# Fitting a minibinder to the strands and loops of an invasion protein

The target is an invasion protein, or possibly one domain of it: MTCTLNRLWKAFLLIFAVTGGANGSPAQEAAKTVAPLHEVYGSWQVACAALAKTGDAVAAVKPLCAIAQIQLEEKTRKLAMSAEFRLDDAARPDRLSGVLVMPFGLAVTKLFSVKSGNIRLQEVQVSTCLPVGCIVSFTPFVELASALKAEQTLTIEAPDLEGRIISFQLQGKGFAEALKRLENLR

The starting design is a 68-residue minibinder: GELTMEAEIQGKNRVKVTVKLPDGDILTMETDFEYDEDDDVDPDDPEFREQLKQYGMLMMLPIIRALQ

Here is the predicted structure of the unmutated complex.
């Protein structure tokens, strides 16, 4: 199978998550009824995984979607930071799960502050670090989600290993539209 | 069946991730990184390409977990 090199690479990523498969991917023929979705709303994109179920009656598309903001470092082109939000599978459409992917070199044992101006909205903490970056999993407080819906730019302040405060910006422009789209796609 | 995951670069800054679930269902997602072309990024740099693939796979993992 043409994915042998990717399996070794994926095994490096997924030391604890994925058992290596021996097969090729026969995913080819569901393509016409399964369309990935990617839409941009201001600084946010809506990305959907298209689910093609095996079965007779239905090549039904069941989109599983998230909204994301992805920033690259200007000089190195490495991931500077990304933020993703998805809806929990609950009856409360404003209930979100959040994930930040942040660069290495931060003091991961310290709390990071998410702020609007001088007002701290929430403190978050790194859950784990992977080869792609350090992962912050959190449930956004209502105040944080409301600030993004109001198109405010948020600052994430994180200490580095020398105690200097490194700031990242999270743009609110387009968040309300992307979130509404996410809710309609559920 | 078994779960398999592949990532393919789709140009300078786009990655397509395909997951075959154990029951044969297929998940596919495409996403973008933005970068400034003035920074002389080599899109063929193996380190950069690995970062794109890892990001795509990481974005797919929460969706896979939501199915379980």

The site is a largely nonpolar stretch of β-strands bordered by charged loops. The binder's third strand pairs with the target's backbone at Ala50 and Ala52, while its helix lies across target Leu64, Ile70 and Val101. All structures and binding effects here come from computation, not from laboratory measurement.

Each mutant is made from the running best, initially the starting design, and compared with it.

## The binder's strands and their surroundings

The first mutant changes Glu2 to Asn, Thr18 to His, Phe33 to Val and Glu34 to Phe. Of these, only Phe33 has steady contacts, with target Ile70 and Leu72. The mutant is expected to be a weaker binder and is dropped. It cannot be placed reliably on the target, so the cause is unclear.

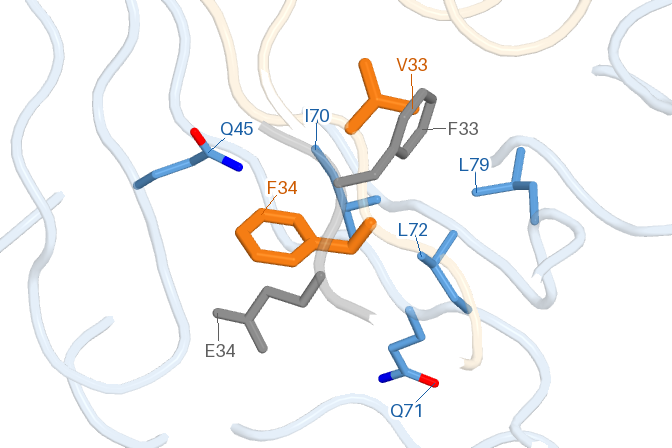
Binder Glu34 to Phe and Phe33 to Val, overlaid on the earlier pose near target Ile70 and Leu72, with old side chains gray, new ones orange and target residues blue. In every panel, a dashed line is a polar contact in that particular model; a bond that most other predictions lack is treated as absent in the text.

Next come Gly24 to Asn and Glu50 to Gly. Gly24 grazes target Thr54, and Glu50, on the helix, hydrogen-bonds to target Trp9. Predicted binding is about the same, and neither substitution is kept. In a shifted pose, Asn24 makes a backbone hydrogen bond to Thr54 while the helix loses contacts with Trp9, so gain and loss may cancel.

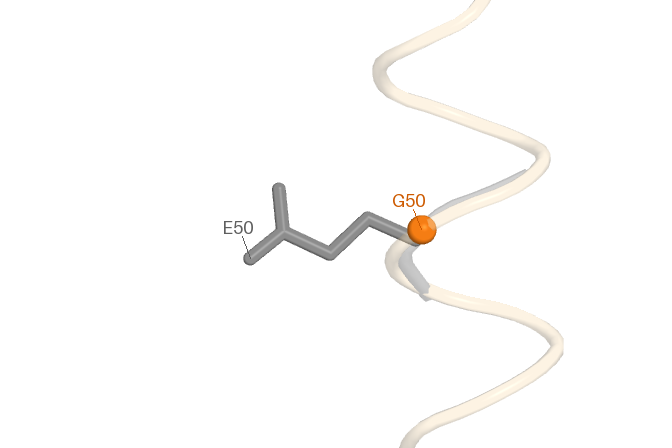
Binder Glu50 to Gly, with the old binder overlaid on the new pose.

Glu6 to Trp is paired with Asp25 to Val. Glu6 has no steady partner, whereas Asp25 forms a salt bridge with target Lys53 and hydrogen bonds with Thr54. A weaker binder is expected, and the starting design stays. No reliable pose emerges, but valine cannot make those polar bonds, which may contribute.

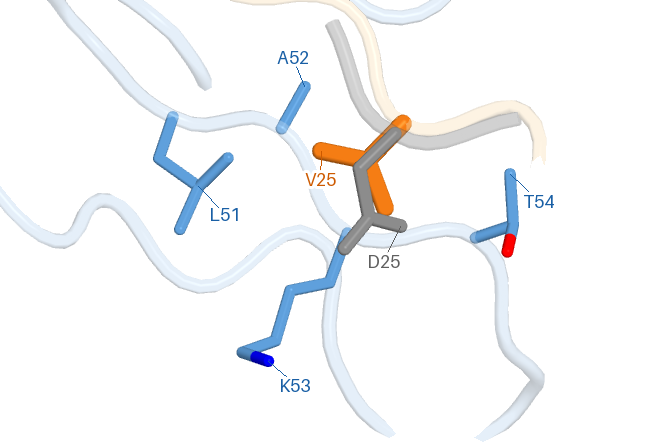
Binder Asp25 to Val, overlaid on the earlier pose beside target Lys53 and Thr54.

Arg14 to Val alters a second-strand residue with no lasting target contact. This mutant is expected to bind about as well and is set aside. Although the pose shifts, valine finds no partner either.

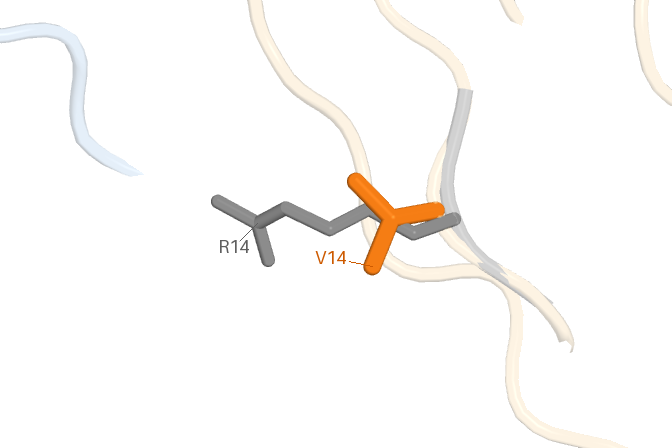
Binder Arg14 to Val, with the old binder overlaid on the new pose.

## The helix against the target's strands

Arg65 to Met changes a residue near the helix's end that has no steady hold on the target. The result is expected to be a much stronger binder and becomes the running best. Met65 settles against target Val99 and Ile135 as the pose shifts, and binder Met57 leaves target Trp9 and Leu13. A flexible, uncharged side chain probably suits this hydrophobic patch better than arginine, whose charge is costly to bury.

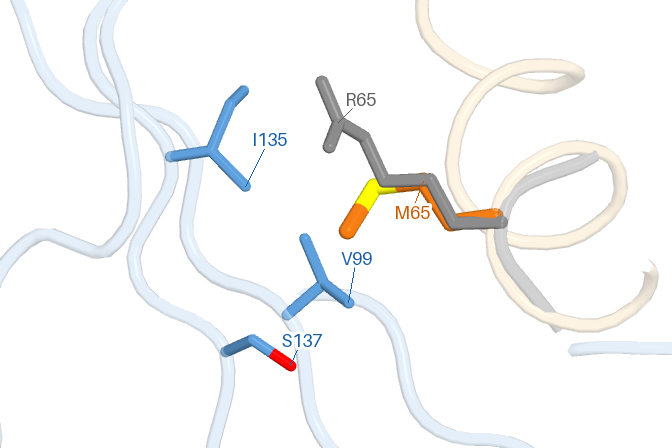
Binder Arg65 to Met near target Val99, Ile135 and Ser137, with the old binder overlaid on the new pose.

The next mutant combines Phe48 to Tyr with Ile63 to Phe. Phe48 brushes target Arg77, and Ile63 rests on target Ala49 and Leu64. It is expected to be a stronger binder, so both substitutions carry forward. Tyr48 has no steady contact in the adjusted pose, but Phe63 keeps isoleucine's partners and adds target Cys65 and Ala66. The ring plausibly fills space above these small residues, though its effect is not isolated.

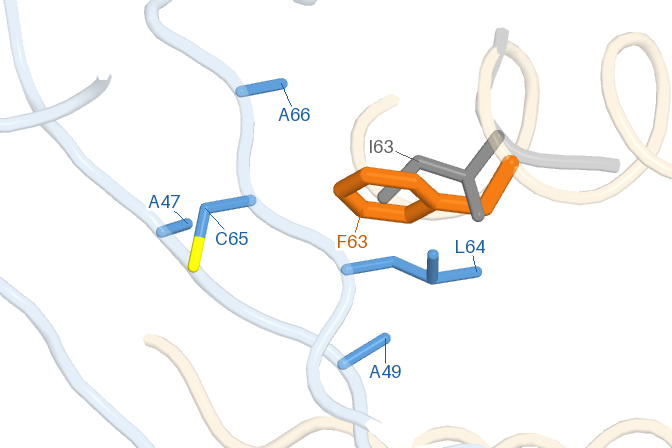
Binder Ile63 to Phe among target Ala49, Leu64, Cys65 and Ala66.

## The paired strand, loops and nearby helix

Ile26 to Val and Asp32 to Ile both fall in the third strand, where Ile26 pairs with the backbone of target Ala52 and Asp32 leans on target His38. Little change in binding is expected, and the running best stands. Both contacts survive, which makes sense at position 26 because valine offers the same backbone groups.

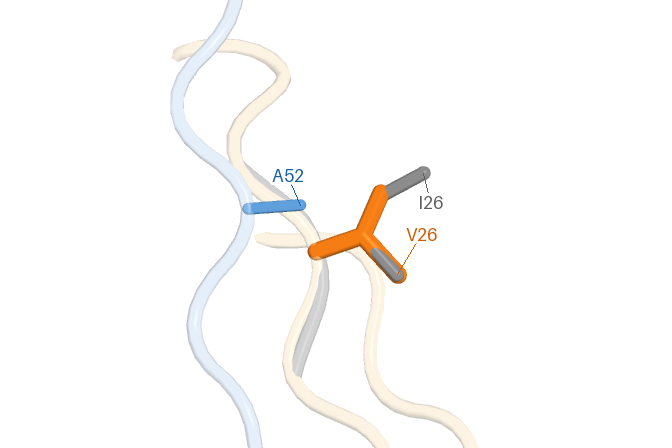
Binder Ile26 to Val beside target Ala52, with the old binder overlaid on the new pose.

Asp32 to Ile returns alongside Phe33 to Glu, Asp39 to Glu and Met59 to Arg. On the target, Asp32 touches His38, Phe33 touches Leu72, Asp39 just reaches Arg77, and Met59 covers Ala68 and Ile70. This combination is expected to be a stronger binder, and all four are kept.

Ile32 stays on His38, while Glu33 and Glu39 form salt bridges with Arg77. Arg59 still lies on Ile70, adding a salt bridge to target Glu84 and a hydrogen bond to target Gln45. Better charge matching is the likely reason, though no single substitution can take the credit.

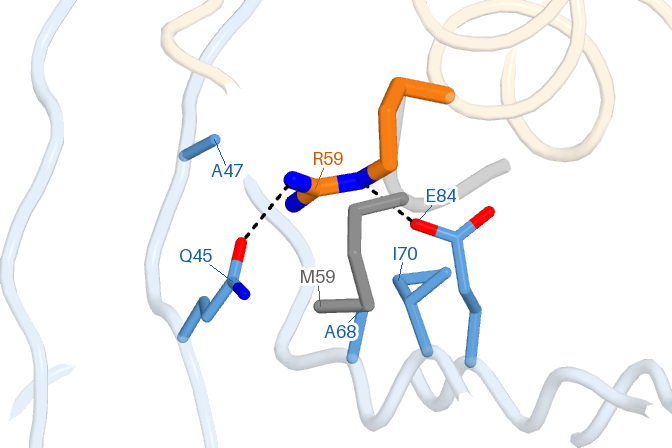
Binder Met59 to Arg among target Gln45, Ile70 and Glu84.

Thr31 to Ala and Val41 to Ile replace residues that lack steady target contacts. Again a stronger binder is expected, and it becomes the running best. Ala31 has no partner and Ile41 only skims target Arg77, so the contacts do not explain the gain.

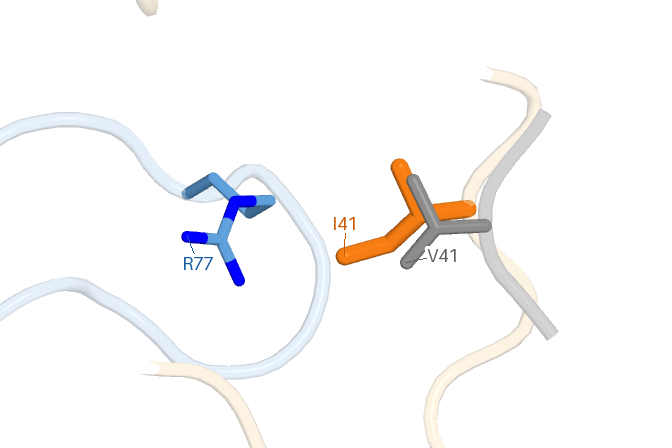
Binder Val41 to Ile near target Arg77.

Leu27 to Tyr comes with Glu39 to Gln. Leu27 sits on target Ala49 and Leu51, and Glu39 pairs with target Arg77. The mutant is expected to be a much weaker binder and is discarded. Tyr27 lies on target Ala50 and Leu51, the pose moves, and binder Asp25 loses its hydrogen bonds to Thr54. Gln39 hydrogen-bonds to Arg77 but cannot form a salt bridge. Extra bulk, lost charge or both could be responsible.

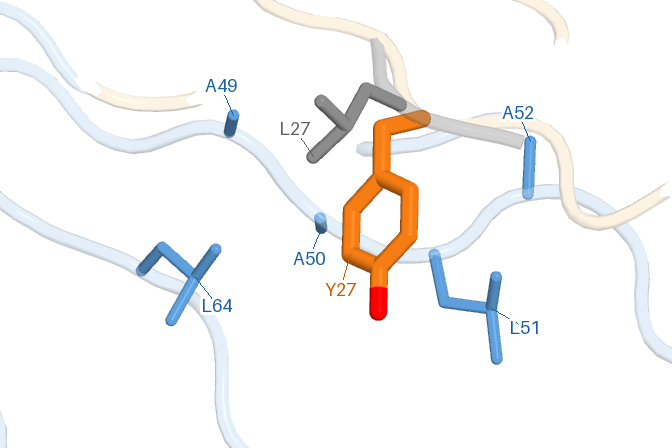
Binder Leu27 to Tyr near target Ala49, Ala50 and Leu51, with the old binder overlaid on the new pose.

Asp23 to Ala trims a loop residue in glancing contact with target Thr54. Expected binding is essentially unchanged, and the substitution is not kept. Alanine touches just as lightly, suggesting that the charge matters little here.

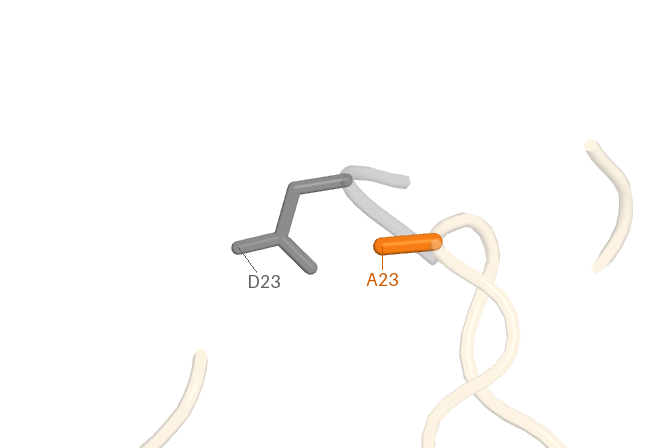
Binder Asp23 to Ala in close-up.

## Strands and helix together

Leu21 to Val and Tyr55 to Gln follow. Leu21 lightly touches target Leu51, while Tyr55 presses on target Ile70. A much weaker binder is expected, so neither is retained. Val21 falls out of contact, and Gln55 leaves Ile70 and merely brushes target Leu72 and Arg77. Binder Leu58 and Leu67 also lose contacts, so poorer hydrophobic packing is a plausible cause.

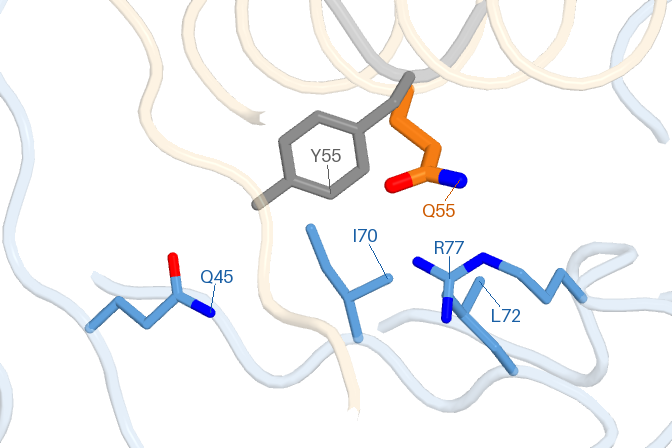
Binder Tyr55 to Gln near target Ile70, Leu72 and Arg77.

Another mutant changes Met29 to Trp and Met65 to His. Met29 rests on target Ala49, and Met65 on target Val99 and Ile135. It is expected to be a far weaker binder and is dropped. Trp29 adds contact with target Ala47 and Cys48, including a hydrogen bond to the latter's backbone, but His65 leaves the hydrophobic patch and only grazes target Arg86. Uncovering that patch may outweigh anything tryptophan adds, although the bulky ring could itself be harmful.

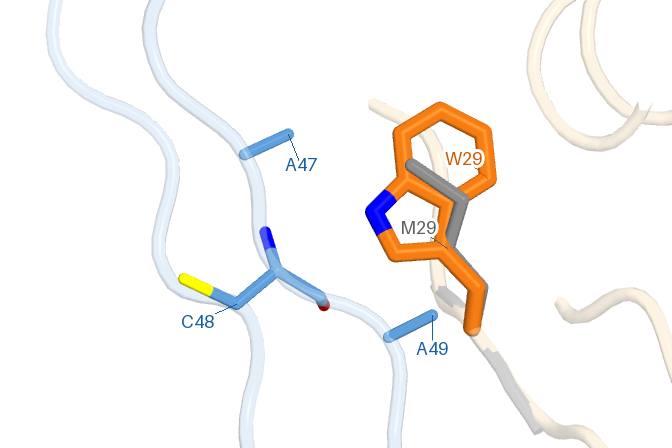
Binder Met29 to Trp against target Ala47, Cys48 and Ala49.

Asp25 to Glu, Glu39 to Asp, Tyr55 to Ile and Arg59 to Gln arrive together. On the target, Asp25 holds Lys53 and Thr54, Glu39 holds Arg77, Tyr55 covers Ile70, and Arg59 engages Gln45, Ile70 and Glu84. The outcome is expected to be a much weaker binder, leaving the running best in place.

Glu25 and Asp39 preserve their salt bridges, but the bonds to Thr54 vanish. Ile55 moves to target Leu72, and Gln59 keeps only Ile70. Any of these losses may contribute, and position 25 shows that keeping a charge need not keep the hydrogen bonds.

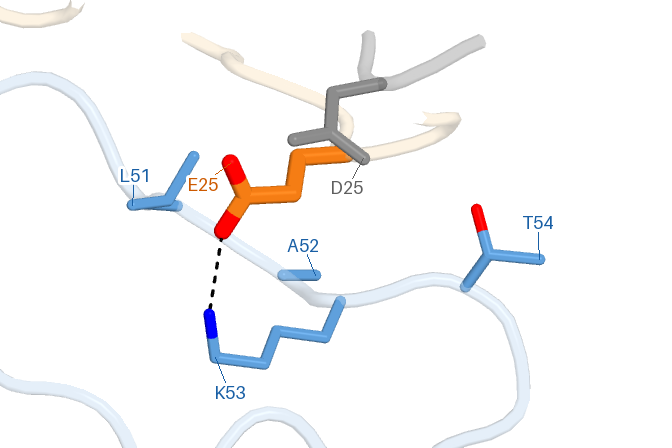
Binder Asp25 to Glu beside target Leu51, Lys53 and Thr54.

Asp25 to His is combined with Pro62 to Gln, Met65 to Arg and Ala66 to Trp. The old target partners are Lys53 and Thr54 for Asp25, Glu84 for Pro62, Val99 and Ile135 for Met65, and Arg86 for Ala66. This mutant is expected to be a far weaker binder and is not kept.

Gln62 stays on Glu84 and Trp66 adds target Cys65, but His25 loses the salt bridge and hydrogen bonds, and Arg65 has no steady partner. Reversing the earlier gain at position 65 probably explains part of the drop.

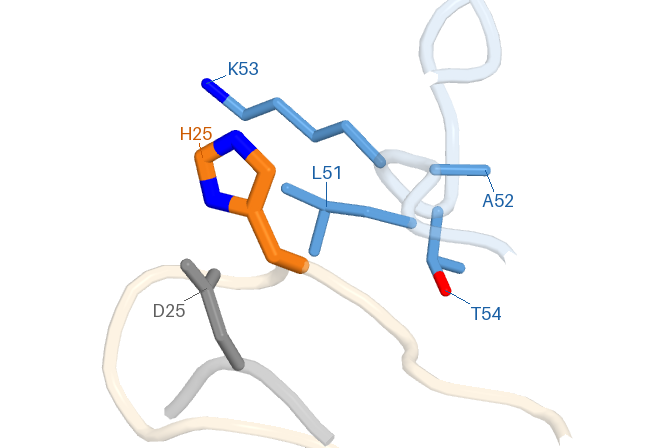
Binder Asp25 to His beside target Leu51, Lys53 and Thr54.

## The whole interface

The overall best design carries Thr31 to Ala, Asp32 to Ile, Phe33 to Glu, Asp39 to Glu, Val41 to Ile, Phe48 to Tyr, Met59 to Arg, Ile63 to Phe and Arg65 to Met. It is expected to be a much stronger binder than the starting design.

Its sequence is: GELTMEAEIQGKNRVKVTVKLPDGDILTMEAIEEYDEDEDIDPDDPEYREQLKQYGMLRMLPFIMALQ

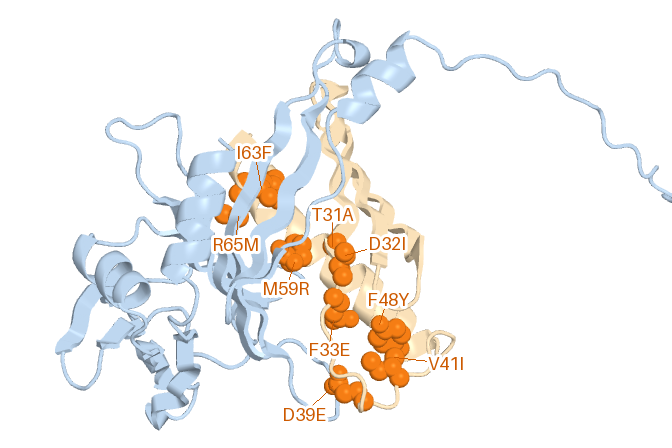
The final complex, with the target pale blue, the binder pale orange and side chains that differ from the start as orange spheres.

The predictions favor a binder whose helix covers the target's nonpolar surface. The clearest case is methionine at binder position 65, over target Val99 and Ile135. Evidence from combined substitutions also supports aromatic rings at 55, on target Ile70, and at 63, over target Ala49 and Ala66.

Along the binder's strand, they favor backbone pairing through 26 and 28, leucine at 27, and aspartate at 25 for target Lys53 and Thr54. Matching charges complete the interface, with glutamates at 33 and 39 facing target Arg77 and arginine at 59 facing target Glu84.

The predictions argue against arginine at 65. Less certainly, because these substitutions came in groups, they also disfavor histidine there, replacing Asp25 or Tyr55, bulky rings at 27 or 29, and removing the charge at 39 or 59.